Designing a minibinder against a bacterial C_GCAxxG_C_C family protein

Our target is a bacterial C_GCAxxG_C_C family protein, with this sequence: MSRVSQAVELFQQDCACSQAILATYGETLGLDRNRALRLATGFAGGMRMGETCGAVTGALMVLGLRHGGDHSGTRRGRDAVYAAVQQFTSRFQQRNGSVICKDLLGCDISTPEGMQTARQQNLFKTKCTRMVQDAAEILEDMAPGLPPRHD

The minibinder starts out as: SLEEAIEDVSFEIDQVSSALREYRAFQKDVIELIASLEEVAREGGGGAARKARRLVRRYRRDRDWYARAIAKGSRKRAVLREDLEELRELLAQ

Co-folded model of the target and the binder:
């Protein structure tokens, strides 16, 4: 199973979108699965406010692990992470139109009404699954120190 | 400065090392997927076998791309490690 498919499968098997991304890609970067799940929980549902998509925030945490390395506490390491974040969010916005959960879904799942709409329209199975897939694909295309893969 | 050059090269080595670690993991996943699909192609019948053969061809291209990226990254890292050693020797003077 491809790494992208593994992330989608974790999401479909009751992981939150942020958990699915961080657990799948963080392990090869030194973050064990249990800690990845624990760290990522609060970012689900747009940080519980319908804000930034959990697939996006999960990916940002992966970028921190990937680009920071032994230099995470330095300006050099932070600048590398910041640049990667801007590149990732730009690509995600190009594919999806926004990084904000309530924009992506068309409803605010932090409210009872928005949550009911998302369930009735099956938005978690359709749109959120696509968001996890897109975030995983962009992360794989962006691996550091090498040119992005063309197509 | 010499110290800044050492930090630049050290950082780039870390970036390439991170990329190599991930690409090796991604390639391993694709290799395992190919093996599973080849079994379906041998043992399955009709449409399932034909679909499996098409997917095998696609994933072999991915496997080979990862192999090339890993080789390129490994050469880049070897050069950077030589550069770092030379810079450190200069600093020690």
């Amino acid at each position: 199973m491809s790494r992208v498919s593994q992330a989608v499968e974790l999401f479909q098997q009751d992981c939150a979108c942020s958990q699915a991304i961080l657990a799948t890609y963080g392990e090869t970067l030194g973050l064990d699965r249990n800690r990845a799940l624990r760290l990522a929980t609060g970012f689900a549902g747009g940080m519980r406010m319908g804000e930034t998509c959990g697939a996006v925030t999960g990916a940002l945490m992966v970028l921190g692990l990937r680009h920071g390395g032994d230099h995470s506490g330095t300006r050099r390491g932070r600048d590398a992470v910041y640049a990667a974040v801007q590149q990732f969010t730009s690509r995600f916005q190009q594919r999806n139109g926004s990084v904000i959960c309530k924009d992506l879904l068309g409803c605010d799942i932090s409210t009872p009404e928005g949550m009911q709409t998302a369930r009735q329209q099956n938005l978690f199975k359709t749109k959120c699954t696509r968001m996890v897939q897109d975030a995983a694909e962009i992360l794989e295309d962006m691996a550091p120190g090498l040119p992005p893969r063309h197509d | 400065s010499l110290e800044e050059a050492i930090e630049d090269v050290s950082f780039e080595i870390d970036q390439v090392s991170s990329a190599l670690r991930e690409y090796r993991a991604f390639q391993k996943d694709v290799i395992e997927l190919i093996a599973s699909l080849e079994e379906v192609a041998r043992e399955g019948g009709g449409g399932a076998a034909r679909k499996a053969r098409r997917l095998v061809r696609r994933y072999r291209r991915d496997r080979d791309w990862y192999a090339r990226a890993i080789a390129k990254g490994s050469r880049k890292r070897a050069v950077l490690r030589e550069d770092l050693e030379e810079l450190r020797e200069l600093l020690a003077q």

All the structures and effects on binding that follow are computed predictions, not laboratory measurements.

We begin in the binder's first helix. With L33G introduced, predicted affinity for the target rises. L33 only grazes the target's M1 and S2, and glycine still brushes M1. The gains come nearby: the binder's D29 forms a backbone hydrogen bond with M1, V30 settles against S2, and Y59 hydrogen-bonds to the S2 backbone. Removing the leucine may let the target's N-terminus come closer. This design becomes our baseline.

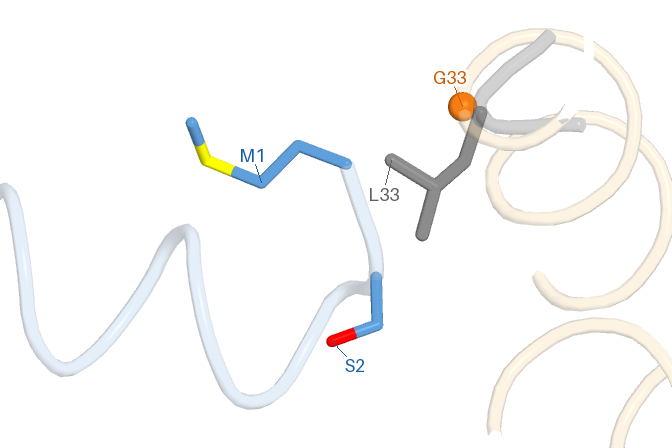
L33G beside target M1 and S2, with the old side chain in gray, the new one in orange and target residues in blue. Dashes in these pictures mark polar contacts in a single prediction; a bond that most other predictions lack is treated as absent in the text.

If the baseline undergoes F26G, also in the first helix, the complex is predicted to form far less readily. F26 lies against the target's R3, Y25 and E140, and with glycine there is no reliable placement of the binder. Unlike the leucine, this ring has a substantial surface to cover, and glycine probably leaves a gap. We keep F26.

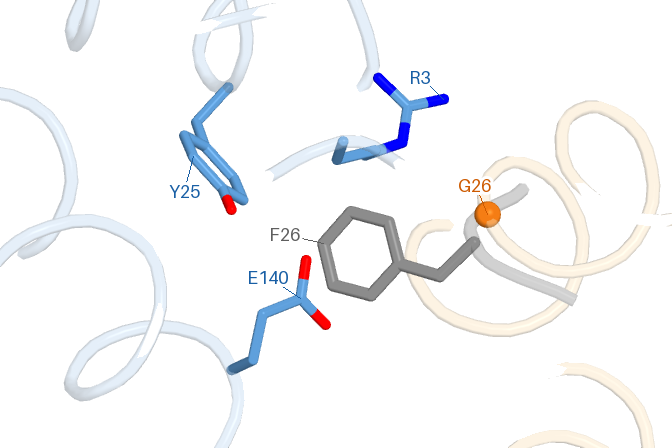
F26G with target R3, Y25 and E140.

The computed outcome of D8Q+D62N is a greatly destabilized complex. D8, in the first helix, forms a salt bridge with target R76, and D62, in the second, forms one with R149. Both replacements are neutral, and no dependable binding mode emerges. Lost charge pairing is a likely cause, though we cannot apportion it between the two. Both aspartates stay.

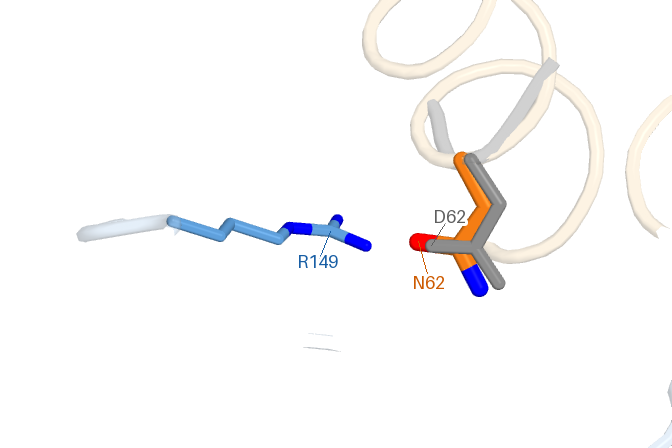
D62N near target R149, with the variant overlaid on the earlier design's pose.

If you make F11Q, predicted binding goes down sharply. On the first helix, F11 rests against the target's H71, R76, G77 and A80. A flexible, polar glutamine presumably cannot replace that broad, flat surface, and the binder's position becomes uncertain. The baseline stands.

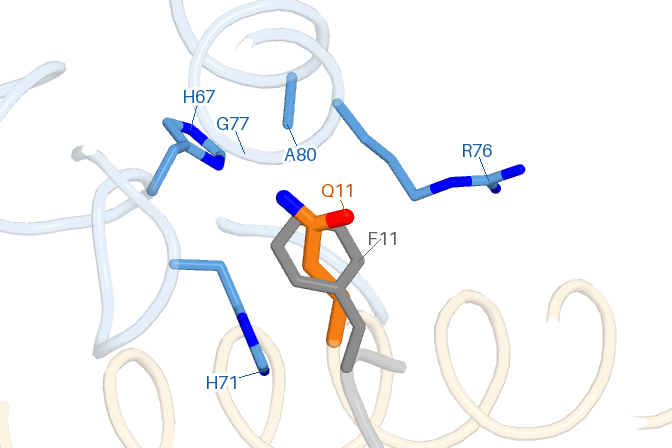
F11Q among target H67, H71, R76, G77 and A80.

Our model suggests that D29V severely hinders recognition of the target. Besides its backbone bond to M1, this first-helix aspartate makes a salt bridge with target R3 and a hydrogen bond with Q6. Valine's side chain can do neither, which may be why no convincing complex appears. We keep D29.

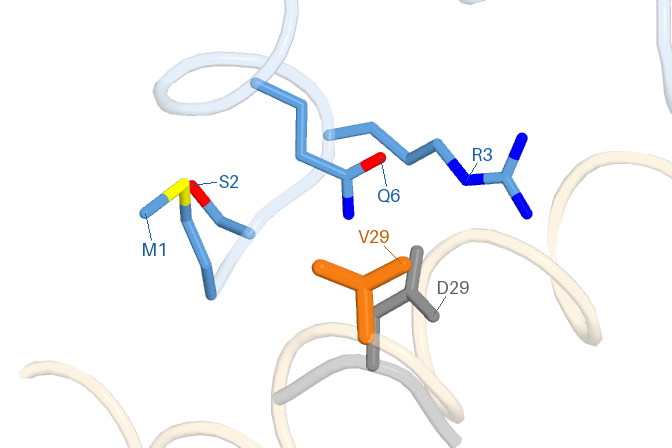
D29V overlaid on the earlier pose, near target M1, S2, R3 and Q6.

With Q15L introduced, predicted affinity holds about steady. Q15, on the first helix, hydrogen-bonds to target H67 and leans on P144, while leucine packs against both. Nonpolar contact seems to compensate for the missing bond, but with no clear gain we retain glutamine.

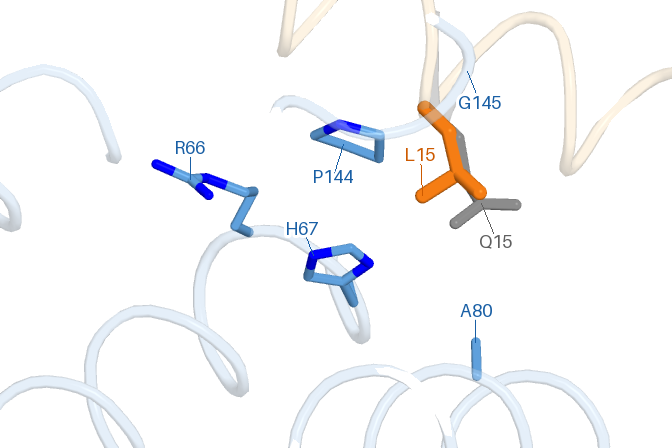
Q15L with target R66, H67, A80, P144 and G145.

If the binder undergoes A25S, the complex is expected to form about as readily. This first-helix alanine sits at the fringe of the target's R3 and T28, and serine adds a hydrogen bond to R3. That bond may be worth little more than the ones to water it replaces. Alanine stays.

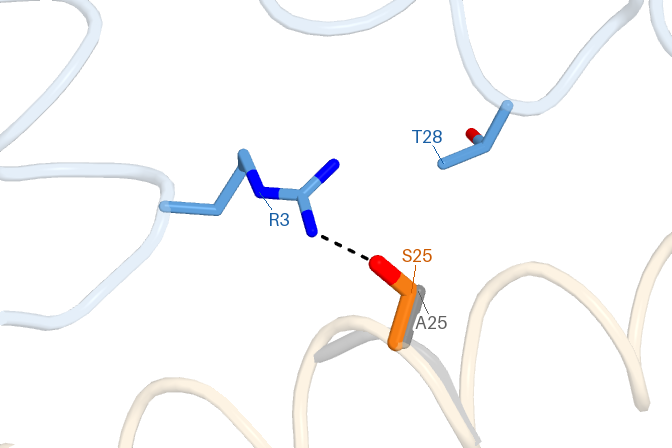
A25S beside target R3 and T28.

The predicted outcome of E7Q+A69M is a more stable complex. In the first helix, E7 gives up a salt bridge with target R76, which glutamine scarcely reaches. In the second, A69 hardly meets L146, whereas the longer methionine packs against L146 and P147. Meanwhile, the binder's V16 loses contact with G145, and A19 with A143. The new nonpolar packing could outweigh these losses, but neither substitution is tested alone. The pair joins the baseline.

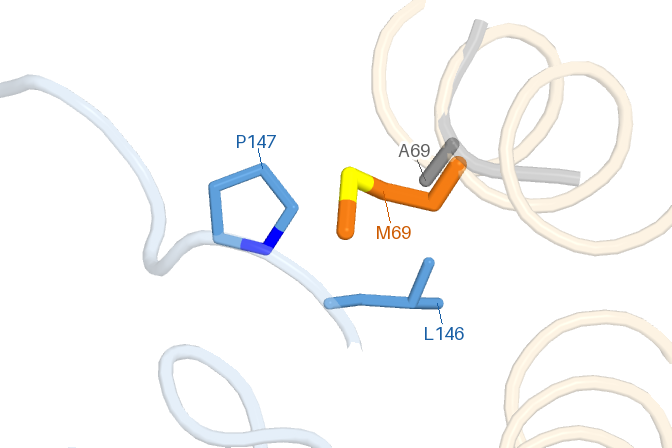
A69M with target L146 and P147.

If you make D14E+Y59L, computed binding goes down steeply. D14, on the first helix, hydrogen-bonds to target H71. Y59, on the second, covers M1 and S2 and bonds to the S2 backbone. Glutamate lengthens the acid, leucine lacks the ring and hydroxyl, and the variant has no trustworthy pose. Either could be responsible, and we take neither.

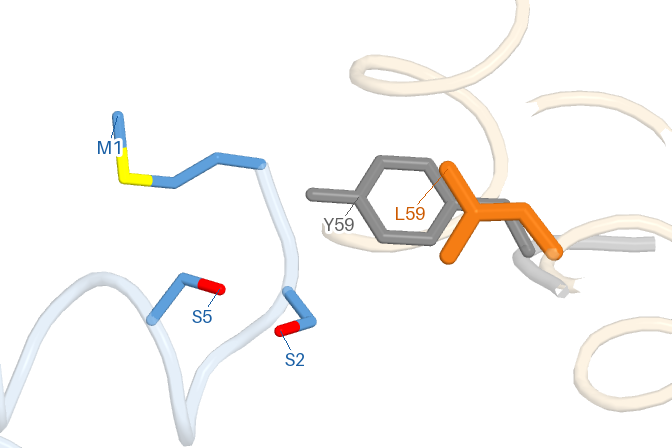
Y59L overlaid on the earlier pose, near target M1, S2 and S5.

Our model suggests that A25D+Y59N strongly hinders recognition. A25D puts a charge at the margin of the target's R3 and T28, while asparagine is much shorter than the tyrosine lying on M1 and S2. Again the binder cannot be placed reliably. Losing Y59 is common to this design and the previous one, which suggests it matters, but each has another substitution. The baseline is unchanged.

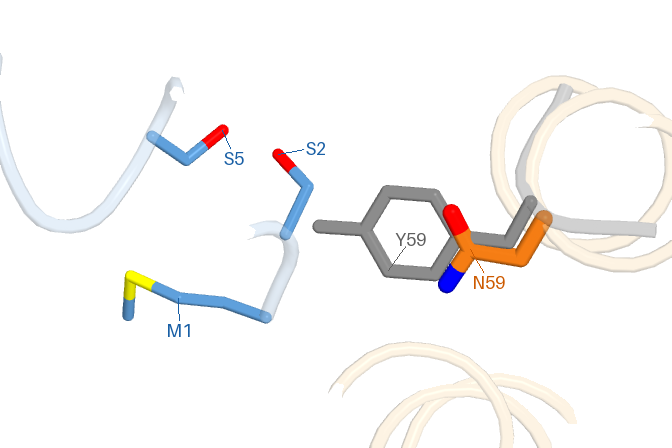
Y59N overlaid on the earlier pose, near target M1, S2 and S5.

With D14E+E22N introduced, predicted affinity falls a long way. D14E again alters the partner of target H71. E22, midway along the first helix, packs against L29 and forms a salt bridge with R66, and asparagine is both shorter and uncharged. No credible complex results. Since D14E also appears in an earlier unfavorable pair, we cannot blame position 22 from this design alone. We adopt neither.

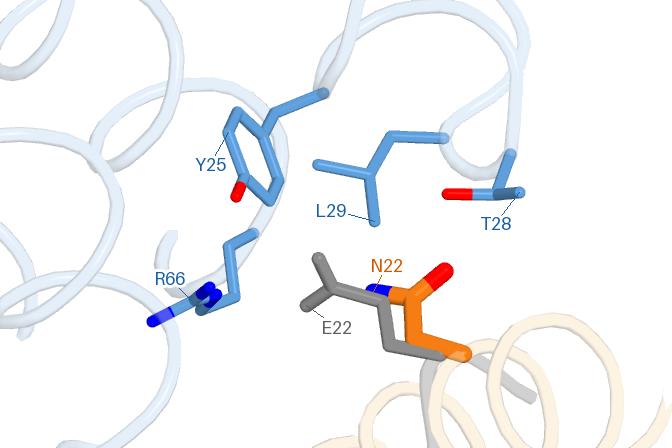
E22N overlaid on the earlier pose, with target Y25, T28, L29 and R66.

If the binder undergoes Y66F, the complex is predicted to form much less readily. This second-helix tyrosine hydrogen-bonds to target E140. Phenylalanine keeps the ring and drops only the hydroxyl, yet the binding mode becomes uncertain. That points to the hydroxyl's bond as important, and we keep Y66.

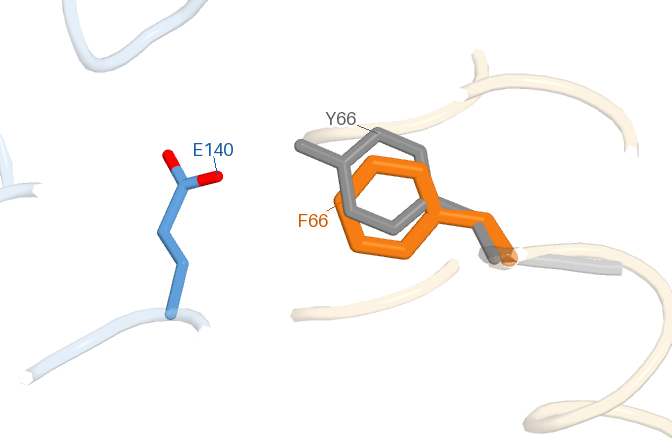
Y66F overlaid on the earlier pose, beside target E140.

The modelled outcome of Y23R is a heavily destabilized complex. On the first helix, Y23 bonds to the backbone of target E140 and packs against A143 and L146. Arginine instead bonds to the P144 backbone and lies against G145. Farther off, the binder's D29 loses its bond to Q6, and Y59 loses its hold on M1 and S2. Arginine seems a poor match for this nonpolar patch and may shift the whole binder. Tyrosine stays.

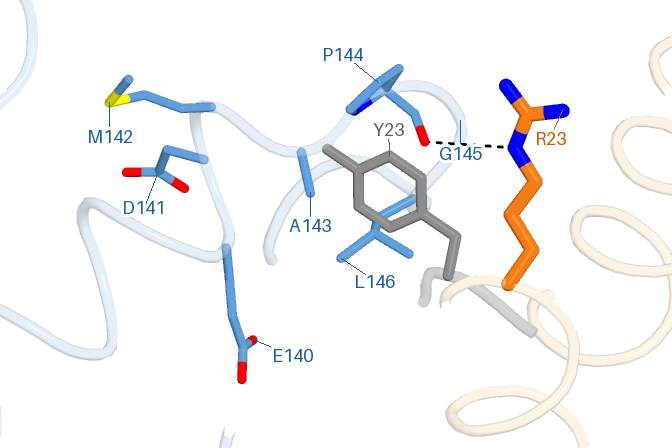
Y23R along the target segment from E140 to L146.

If you make K76E, expected binding goes down drastically. The binder's K76, in the second helix, hydrogen-bonds to the backbone of target G145. Lysine can donate a bond to a backbone carbonyl, whereas charged glutamate cannot, which may explain why no reliable pose is found. We keep the lysine.

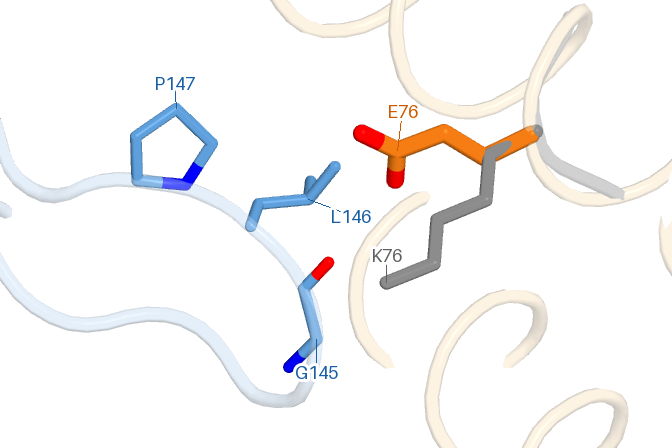
K76E overlaid on the earlier pose, near target G145, L146 and P147.

Our model suggests that E22V greatly hinders recognition. Here position 22 changes alone, and the binder has no convincing placement. Valine might offer the target's L29 some nonpolar contact, but it cannot replace the salt bridge to R66, and it is less at home in a helix. E22 stays.

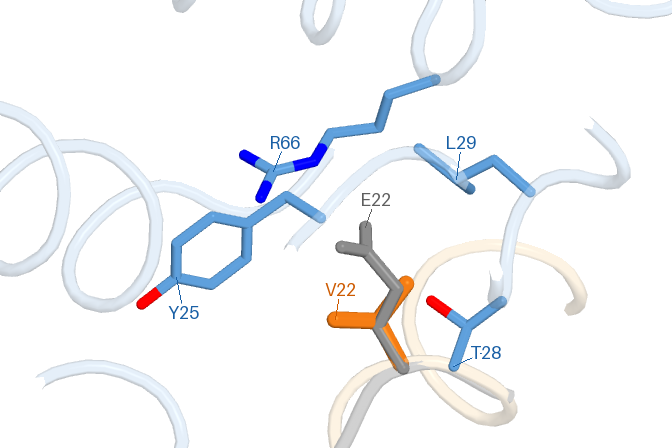
E22V overlaid on the earlier pose, with target Y25, T28, L29 and R66.

With E22Q introduced, predicted affinity again falls sharply. Glutamine has nearly the size and shape of glutamate and could in principle still reach the target's L29, yet no dependable complex forms. Asparagine, valine and glutamine all lack the negative charge, so pairing with R66 is the likeliest requirement. The baseline stands.

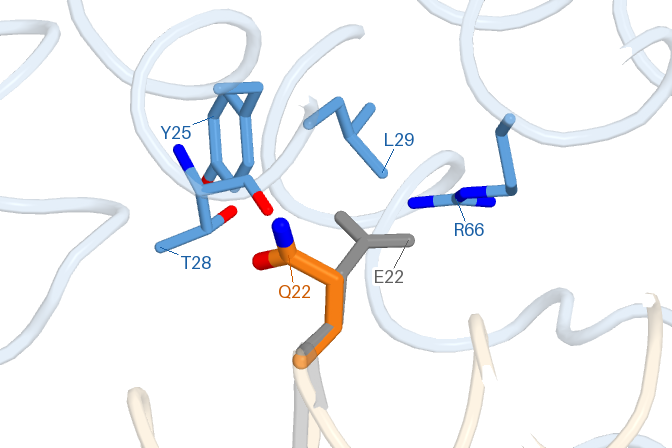
E22Q overlaid on the earlier pose, with target Y25, T28, L29 and R66.

If the binder undergoes S18T, the complex is predicted to form more readily. S18, on the first helix, hydrogen-bonds to the backbone of target R66. Threonine trades that bond for packing against R66 and P144. Elsewhere, the binder's V16 regains G145, E22 adds packing against R66, and R58 forms a salt bridge with E137. The extra methyl group plausibly fills a small space and seats the binder better. We carry it forward.

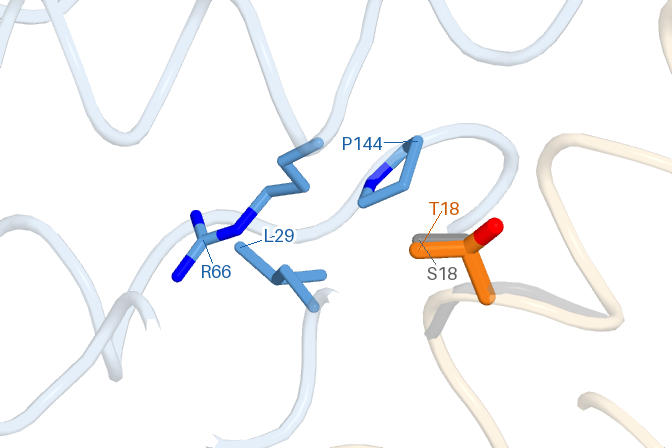
S18T with target L29, R66 and P144.

The best design overall thus carries E7Q+S18T+L33G+A69M. It is predicted to bind far better than the starting design, with a confidently modelled interface, and its sequence is: SLEEAIQDVSFEIDQVSTALREYRAFQKDVIEGIASLEEVAREGGGGAARKARRLVRRYRRDRDWYARMIAKGSRKRAVLREDLEELRELLAQ

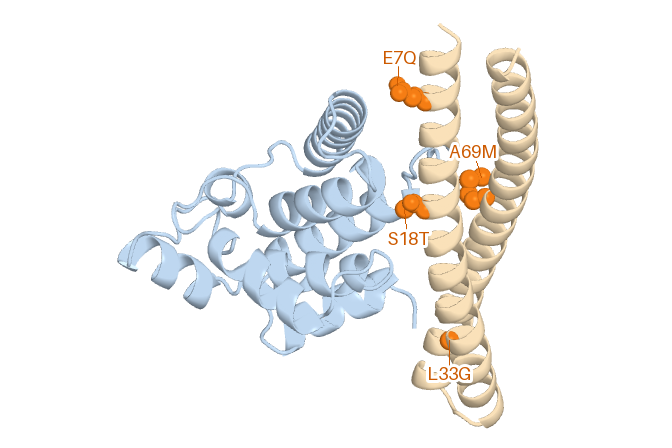
The whole final complex, with the target pale blue, the binder pale orange and side chains that differ from the start as orange spheres.

So what does this target want? The predictions favor aromatic side chains along the binder's first helix: F11 against the target's H71, R76, G77 and A80, Y23 against A143 and L146, and F26 against R3, Y25 and E140. They favor acids at 22 and 29, facing R66 and R3, and hydrogen-bond donors on the second helix, Y66 for E140 and K76 for the G145 backbone. The binder's D8, D14, Y59 and D62 look worth keeping too, though they are only changed in pairs.

Around these anchors, the predictions favor glycine at 33 near the target's N-terminus, threonine at 18, and Q7 together with M69, although the methionine's packing is not among the main contacts of the final complex. Position 15 tolerates leucine and position 25 serine. What they advise against is stripping away the anchoring rings, neutralizing E22 or D29, reversing the charge of the binder's K76, or assuming that a substitution as modest as Y66F or E22Q will be harmless.